The target is a TlpA family protein disulfide reductase from Chitinophaga: MSKICLITTTLLLCTCMAFSQRPIPSLKIDELEKLVQSGDTSYVLNLWATWCAPCIQEIPDFERQARELKDKPVKFIFVSLDMSDAYPRDIAAFAKRRRIRSSIVWLNEPNANSFAARIDPRWKGSIPCTIFINPKKGYRKFVEGQITKEELKKEVDALL

The starting design was a minibinder of 93 residues: DDDEDDVDYLLDDLNSIKSSSSHFFSDFLKFFKKMKRVLGKYSGVNYKELFEAENYLDKLIKERKFSISNFDKFKKMIRKFLLNVKKKLKKKK

Predicted complex (target, then binder):
Amino acid sequence: MSKICLITTTLLLCTCMAFSQRPIPSLKIDELEKLVQSGDTSYVLNLWATWCAPCIQEIPDFERQARELKDKPVKFIFVSLDMSDAYPRDIAAFAKRRRIRSSIVWLNEPNANSFAARIDPRWKGSIPCTIFINPKKGYRKFVEGQITKEELKKEVDALL
Amino acid sequence: DDDEDDVDYLLDDLNSIKSSSSHFFSDFLKFFKKMKRVLGKYSGVNYKELFEAENYLDKLIKERKFSISNFDKFKKMIRKFLLNVKKKLKKKK
């Protein structure tokens, strides 16, 4: 291959990588509910936003648990409540900068009153909040507010 | 006290946004970003009214339904949200 071909191929790959964003699905609340209703996998849903400092502070503990449990039937999903002007680019760039490796979805719900009760009837509207779901066991727990490292391990252990 | 001052500054900023310009949606989006940056530092803030207002505003922008009455409606929704946040922060003290 000529030096010109190698340079052109390298520039094209760099250009593709520069324009490529981490894929972040856009889900309605119905789609999120369907995602976690069935199967032999448990779910840890963390509701967050890029502008929420207490949300960001706890993410490393969730990522550590996700890494330790990567061979277990549990999936960690970060559900972004950012406004659409942050989707997908700002959320993806934030996730890259913060090294979030677990799945991220964007909740694209135009009616907050509709989705709030479906998150949990007890939700006071603060973030972060976390939902622990094992559909096979019929287990569901909602925690509003930051979770300590120890509380997170306890709740995840209860899922398994 | 610093958290109550933050809310008062945000109320002043909100009041300064006028609906007489074709750019008022972009000014309001900039205000949203500032407000979330300021309030996002605190734990326990109830964001339900904010999320509702943001979704309606986003829909109106995407559908290009620009009107002074729609802007005034969302400005009132955000003012109500900020006053409710101020009340909650005052009660905690």

The site on the target combined a nonpolar patch, formed by Trp51, Leu81, Met83 and Ile127, with a loop from Trp123 to Ser126 that offered backbone groups for hydrogen bonding. Around these lay the target's Ala53 and Pro54, the polar Ser84 and Asp85, and a stretch from Glu109 to Ala116 that ran from a loop into a helix.

The binder met this surface with its second and third helices and the loop between them. Its Lys36, Tyr47 and Phe51 gathered around target Trp51, while its Glu54 and Asp58 lay against target Met83. All structures and outcomes described here were predicted by computation, and none was measured.

## Trial 1: E52N

The first mutation, E52N, replaced a glutamate on the binder's third helix with a shorter, neutral asparagine. It underperformed the starting design in silico by a wide margin. Glu52 had only grazed target Ala112 and Asn113, yet with Asn52 the binder could no longer be placed reliably. Such light contacts did not explain so large a loss.

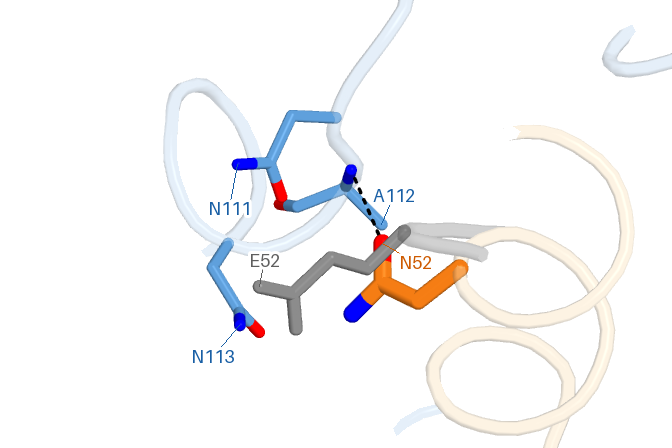
E52N near target Asn111, Ala112 and Asn113, with the old side chain in gray, the new one in orange and target residues in blue. These views use one predicted model apiece and draw its polar contacts as dashes; the text goes by what most predictions agree on, which may be fewer bonds.

## Trial 2: L10F

L10F, on the first helix, also underperformed badly. Binder Leu10 had no lasting contact with the target, but the phenylalanine variant had no dependable predicted binding mode. The larger ring may have disturbed how the binder's own helices fitted together. The starting sequence remained the working design.

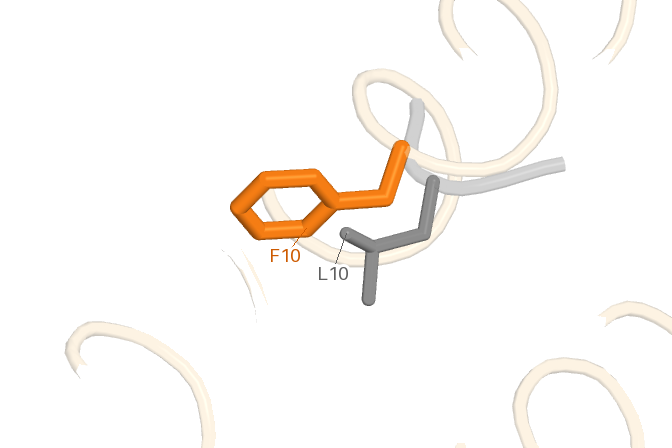
L10F on the binder, with no target residue near enough to be drawn.

## Trial 3: L57Y

With L57Y on the third helix, the binder outperformed the working design in silico, and the mutation was kept. Leu57 had made no consistent target contact, whereas Tyr57 rested against target Met83. Binder Asp58 gave up its own contact with that methionine, and binder Asn55 gained a hydrogen bond to the backbone of target Pro110. Aromatic rings pair well with methionine's polarizable sulfur, so tyrosine probably covered this spot better than aspartate had.

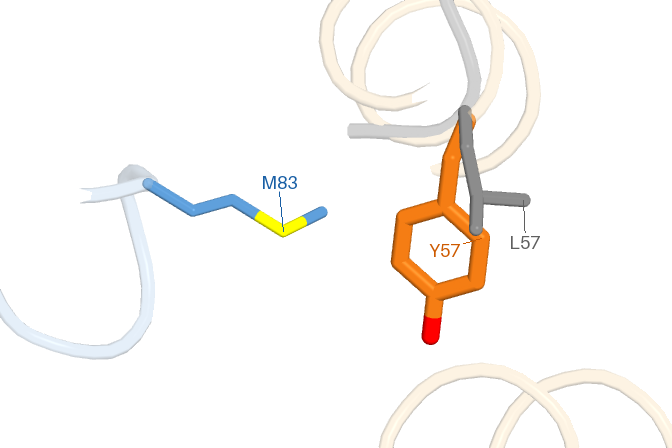
L57Y beside target Met83.

## Trial 4: E54V

One turn back along the same helix, E54V underperformed heavily. Binder Glu54 had lain against target Met83, and the valine variant yielded no trustworthy complex. Valine might seem a natural partner for methionine, but it is short, branched near the backbone and less comfortable in a helix. Lost reach or a weakened helix could each have contributed.

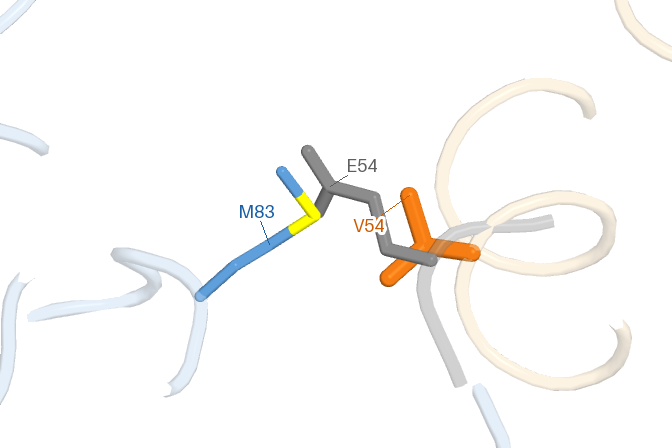
E54V next to target Met83.

## Trial 5: V45E, F51L and E52N

This trial combined V45E in the binder's loop with F51L and E52N on its third helix, and it fell far below the working design. Binder Val45 had brushed target Gly125 and Ser126, Phe51 had pressed against target Leu81 and Trp123, and Glu52 had by now formed a hydrogen bond to target Asn113. No reliable placement survived. Losing the aromatic ring may have hurt, but E52N had already been damaging alone, so the other mutations could not be judged.

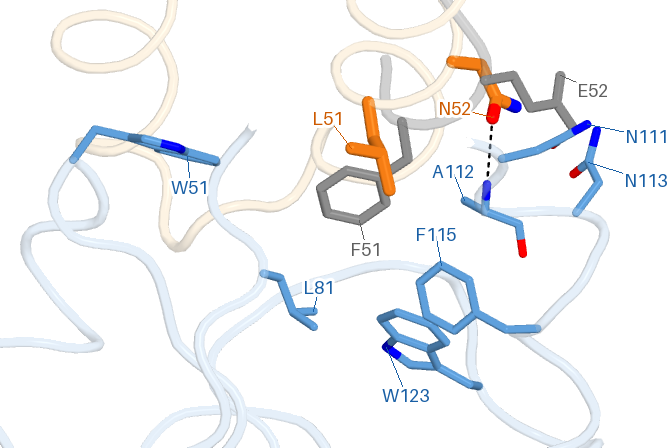
F51L and E52N among target residues including Trp51, Leu81, Asn113 and Trp123.

## Trial 6: K36N

A steep drop in silico followed K36N on the second helix. Binder Lys36 had rested on target Trp51, and with asparagine there the binder's position became uncertain. Lysine can lay its long hydrocarbon stem along a tryptophan and bring a positive charge near the ring, and asparagine probably supplied too little of that fit.

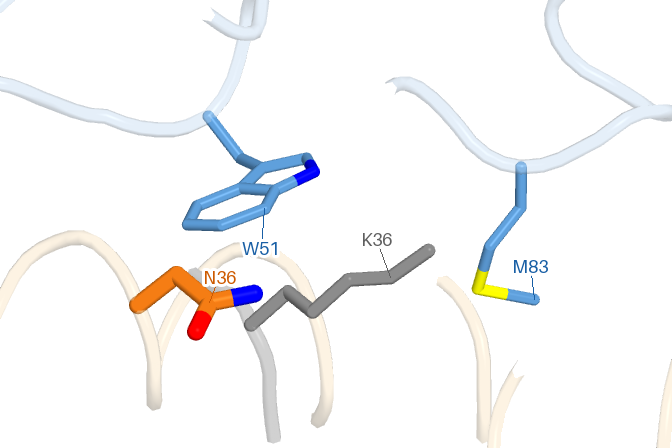
K36N with target Trp51 and Met83.

## Trial 7: F32Y, V45I and E54M

Together, F32Y on the second helix, V45I in the loop and E54M on the third helix greatly underperformed the working design. Binder Phe32 had sat against target Met83, but the more polar Tyr32 only skimmed it and nearby Asp85. Binder Met54 still met that methionine, and Ile45 stayed in faint contact with target Gly125 and Ser126.

Elsewhere, binder Lys33 lost its salt bridge to target Asp85, Tyr47 left target Ile127, and Phe51 traded target Trp123 for Ala112. The interface appeared to have shifted, though no single mutation could be blamed.

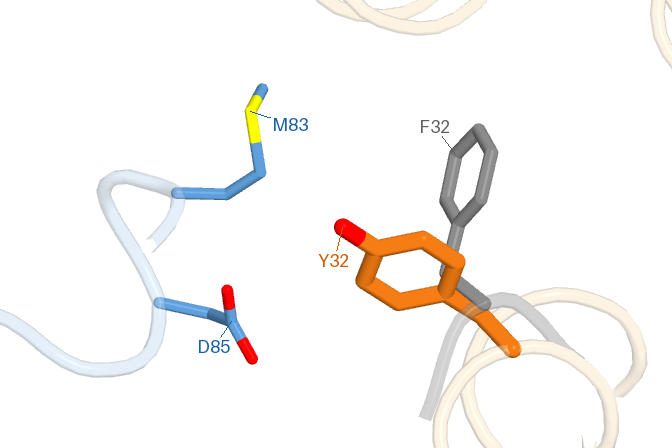
F32Y near target Met83 and Asp85.

## Trial 8: K33L, G40P and Y57K

K33L and G40P on the second helix, joined by Y57K on the third, underperformed severely and left no convincing complex. Each replaced residue had had a job: Lys33 paired with target Asp85, Gly40 made a backbone hydrogen bond with target Ala53, and Tyr57 covered target Met83. Leucine cannot form a salt bridge, proline strains helices and lacks a backbone NH, and lysine has no ring. Any of these could have mattered.

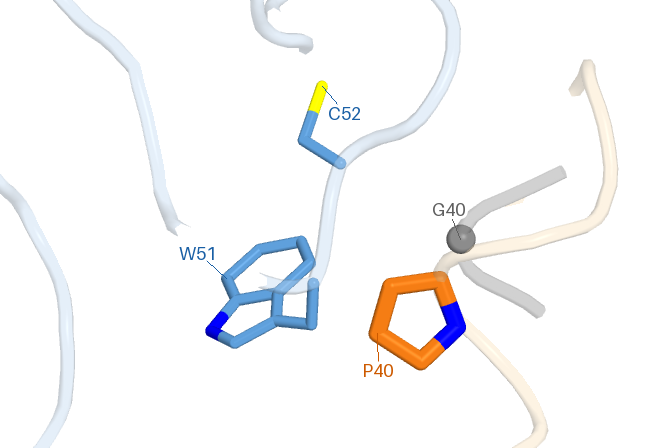
G40P beside target Trp51 and Cys52.

## Trial 9: K36R, S43G and G44E

The variant carrying K36R on the second helix and S43G and G44E in the loop fared far worse in silico than the working design. Binder Lys36 had leaned on target Trp51, while Ser43 lightly met target Pro54 and Gln146, and Gly44 grazed target Ser126. The new sequence found no dependable position. Arginine's bulkier tip or the altered flexibility of the loop might have been responsible, but the trial could not separate them.

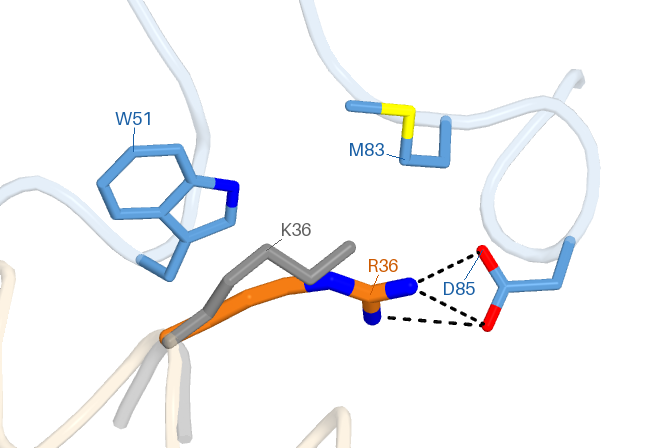
K36R with target Trp51, Met83 and Asp85.

## Trial 10: V45I

On its own, the loop mutation V45I outperformed the working design and was carried forward. Like valine before it, Ile45 made only glancing contact with target Gly125 and Ser126, so the contacts did not account for the gain. The result suggested that the loss in trial 7 had come from F32Y, E54M or the combination.

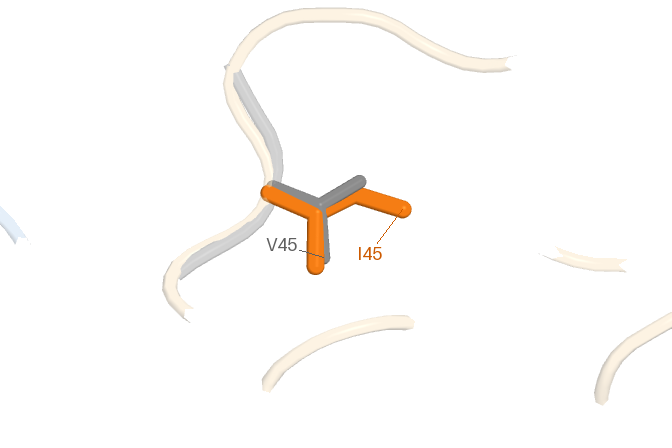
V45I on the binder, with no target residue close enough to appear.

## Trial 11: S43D

S43D, in the same loop, performed about level with the working design and was not kept. Binder Asp43 skimmed target Pro54 and Gln146 just as serine had. This peripheral position apparently had room for a negative charge but gained nothing from it.

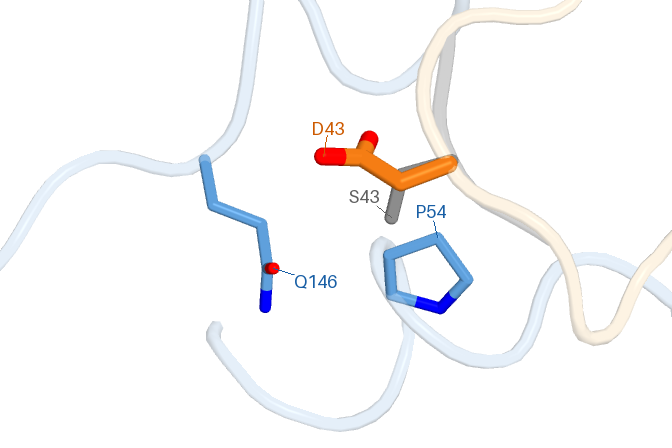
S43D near target Pro54 and Gln146.

## Trial 12: F31L, Y42L and N46E

Little changed in silico when F31L on the second helix was combined with Y42L and N46E in the loop, and the working design stayed as it was. Binder position 31 had no stable target contact with either residue, and position 42 remained at the fringe of target Pro54. Binder Glu46 still lay against target Lys124 but lacked the hydrogen bond Asn46 had made to its backbone. Binder Leu29 also lost contact with target Asp85, as did Lys48 with target Lys124 and Gly125. These losses were evidently either cheap or offset.

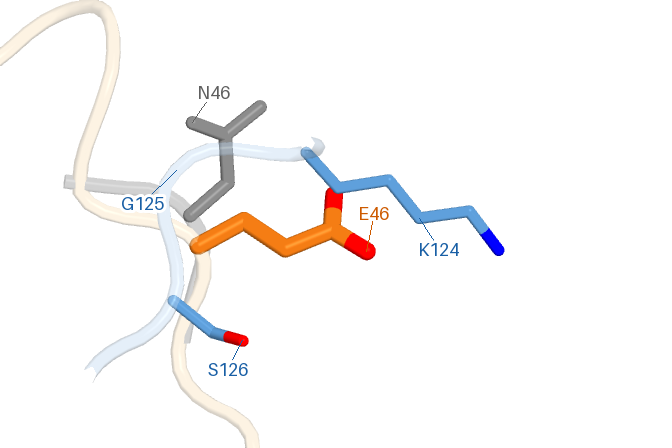
N46E alongside target Lys124, Gly125 and Ser126.

## Trial 13: K36M

Back on the second helix, K36M underperformed the working design. Binder Met36 preserved the contact with target Trp51, but Leu29 parted from target Met83, Lys33 lost its salt bridge to target Asp85, and Asn46 no longer nestled against target Lys124. The setback was milder than with asparagine, suggesting that a long side chain did part of the job and lysine's charged tip added something more.

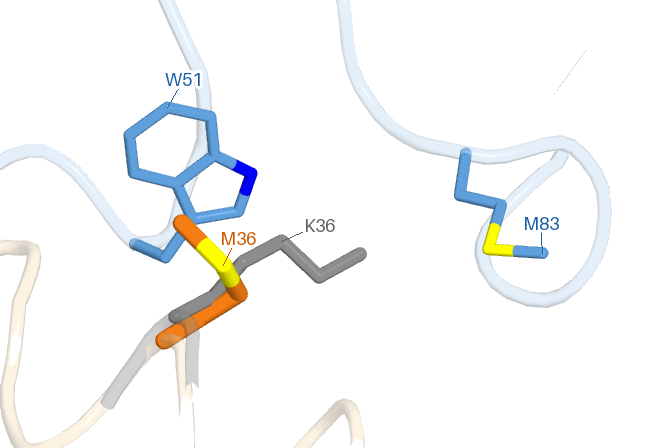
K36M beside target Trp51 and Met83.

## Trial 14: E54Q

E54Q exchanged an acid on the third helix for its amide and underperformed by a large margin. Binder Gln54 stayed against target Met83 and added a hydrogen bond to the backbone of target Leu81, while binder Leu29 and Asn46 lost their close fit with target Met83 and Lys124, respectively. Glutamine is nearly the size of glutamate, so reach alone could not explain this position. Every replacement tried here removed the negative charge, which may have mattered even though no salt bridge to the target was seen.

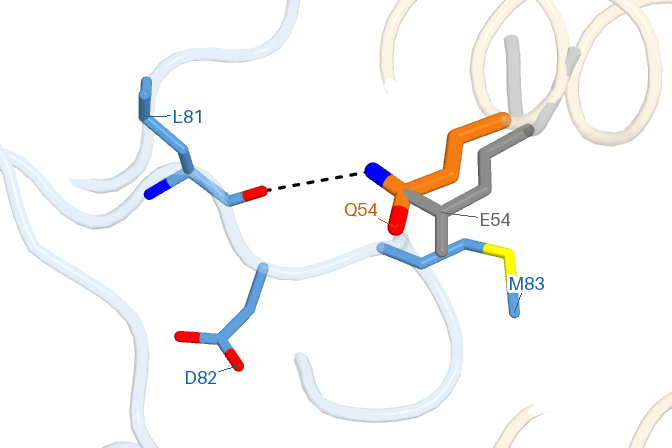
E54Q with target Leu81, Asp82 and Met83.

## Trial 15: S43P, N46E and K48L

S43P and N46E in the loop, together with K48L on the third helix, outperformed the working design in silico, and all three were adopted. Binder Pro43 only brushed target Pro54, and Glu46 again touched target Lys124 without the former hydrogen bond.

Binder Lys48 had contacted target Ala116, Lys124 and Gly125 and bonded to the backbone of Trp123. Leu48 let go of target Gly125 and Trp123, kept the others, reached Ala112 and formed a backbone hydrogen bond with Lys124. Binder Tyr47 gained a backbone bond to that same lysine, Phe51 moved from target Trp123 to Gly125, and Glu52 settled against target Asn113. Leucine plausibly suited the small, nonpolar alanines, and proline may have steadied the loop, but the credit belonged to the set.

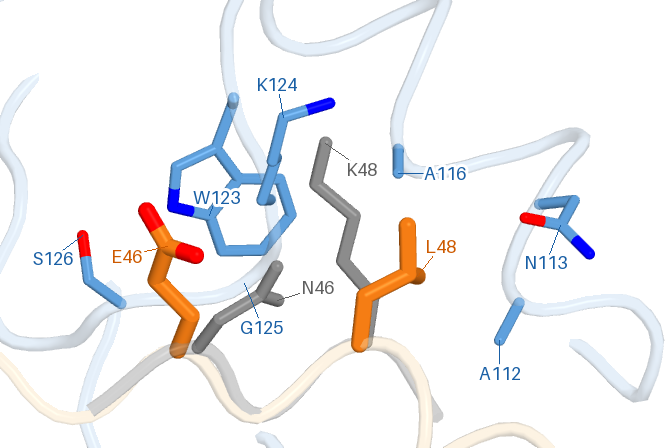
K48L and N46E among target residues including Ala112, Ala116, Trp123 and Lys124.

## Trial 16: E52K

Reversing a charge on the third helix with E52K roughly matched the working design, and the mutation was not retained. Binder Lys52 lay against target Asn113 and hydrogen bonded to it, as glutamate had, while binder Phe51 picked up target Phe115. An asparagine amide can both donate and accept hydrogen bonds, so it can partner either residue. Set beside E52N, tested on earlier designs, this hinted that length mattered more than the sign of the charge.

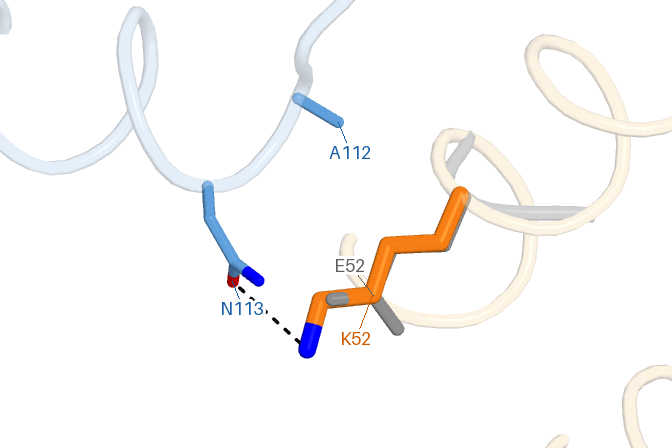
E52K near target Ala112 and Asn113.

## Trial 17: L14A

L14A on the first helix made no appreciable difference in silico and was left out. Neither Leu14 nor Ala14 engaged the target consistently. The salt bridge from binder Lys33 to target Asp85 disappeared, which suggested that it was dispensable in this design.

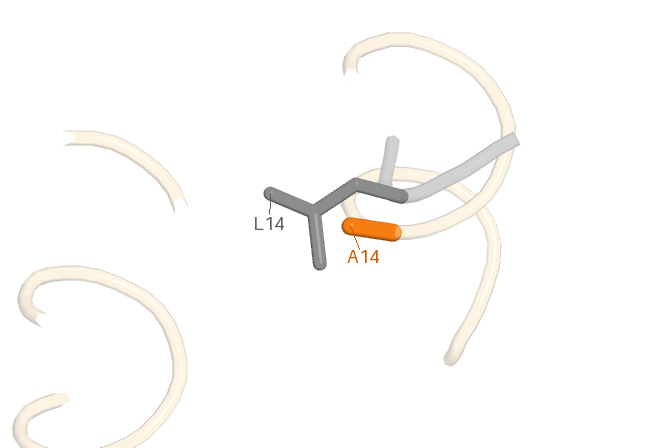
L14A on the binder, with no target residue within drawing range.

## The final design

The best design came from trial 15 and carried S43P, V45I, N46E, K48L and L57Y. It far outperformed the starting design in silico, and its interface was predicted with confidence.

Its sequence was: DDDEDDVDYLLDDLNSIKSSSSHFFSDFLKFFKKMKRVLGKYPGIEYLELFEAENYYDKLIKERKFSISNFDKFKKMIRKFLLNVKKKLKKKK

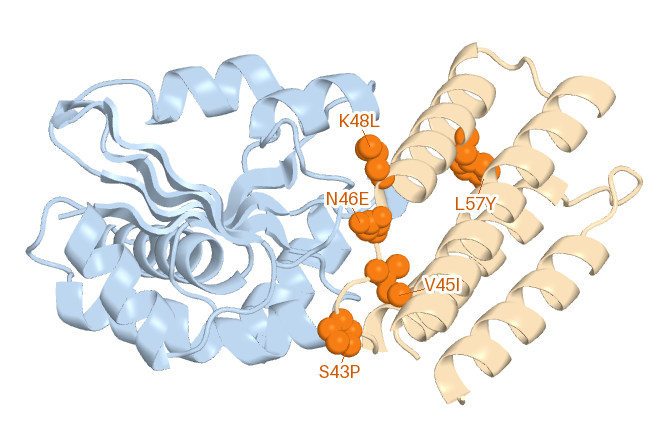
The final complex, with the target in pale blue, the binder in pale orange and side chains that differ from the start as orange spheres.

## What this target wants from a binder

The predictions favored good coverage of the target's Trp51 and Met83. The tryptophan was served by binder Lys36 and Tyr47, with lysine preferred over both asparagine and methionine at position 36. The methionine was surrounded by binder Leu29, Phe32, Glu54 and Tyr57, where tyrosine improved on leucine at 57 and no variant that replaced Glu54 held up.

Along the target's Lys124 and Gly125, the favored design made backbone hydrogen bonds through Tyr47 and Leu48, with that leucine facing target Ala112 and Ala116 and binder Phe51 covering target Leu81. In the binder's loop, isoleucine at 45 helped alone, while Pro43 and Glu46 were favored only as a group with Leu48. At the polar rim, binder position 52 suited a long hydrogen bonding side chain, glutamate or lysine, for target Asn113, and binder Asp58 bonded to target Ser84.

The predictions argued against short side chains at binder positions 36 and 52, removing the acid at 54, and extra bulk at 10, even though that position lay outside the interface. They also supported keeping the binder's Phe32, Phe51 and Gly40, the last with its backbone bond to target Ala53, although these were changed only alongside other mutations.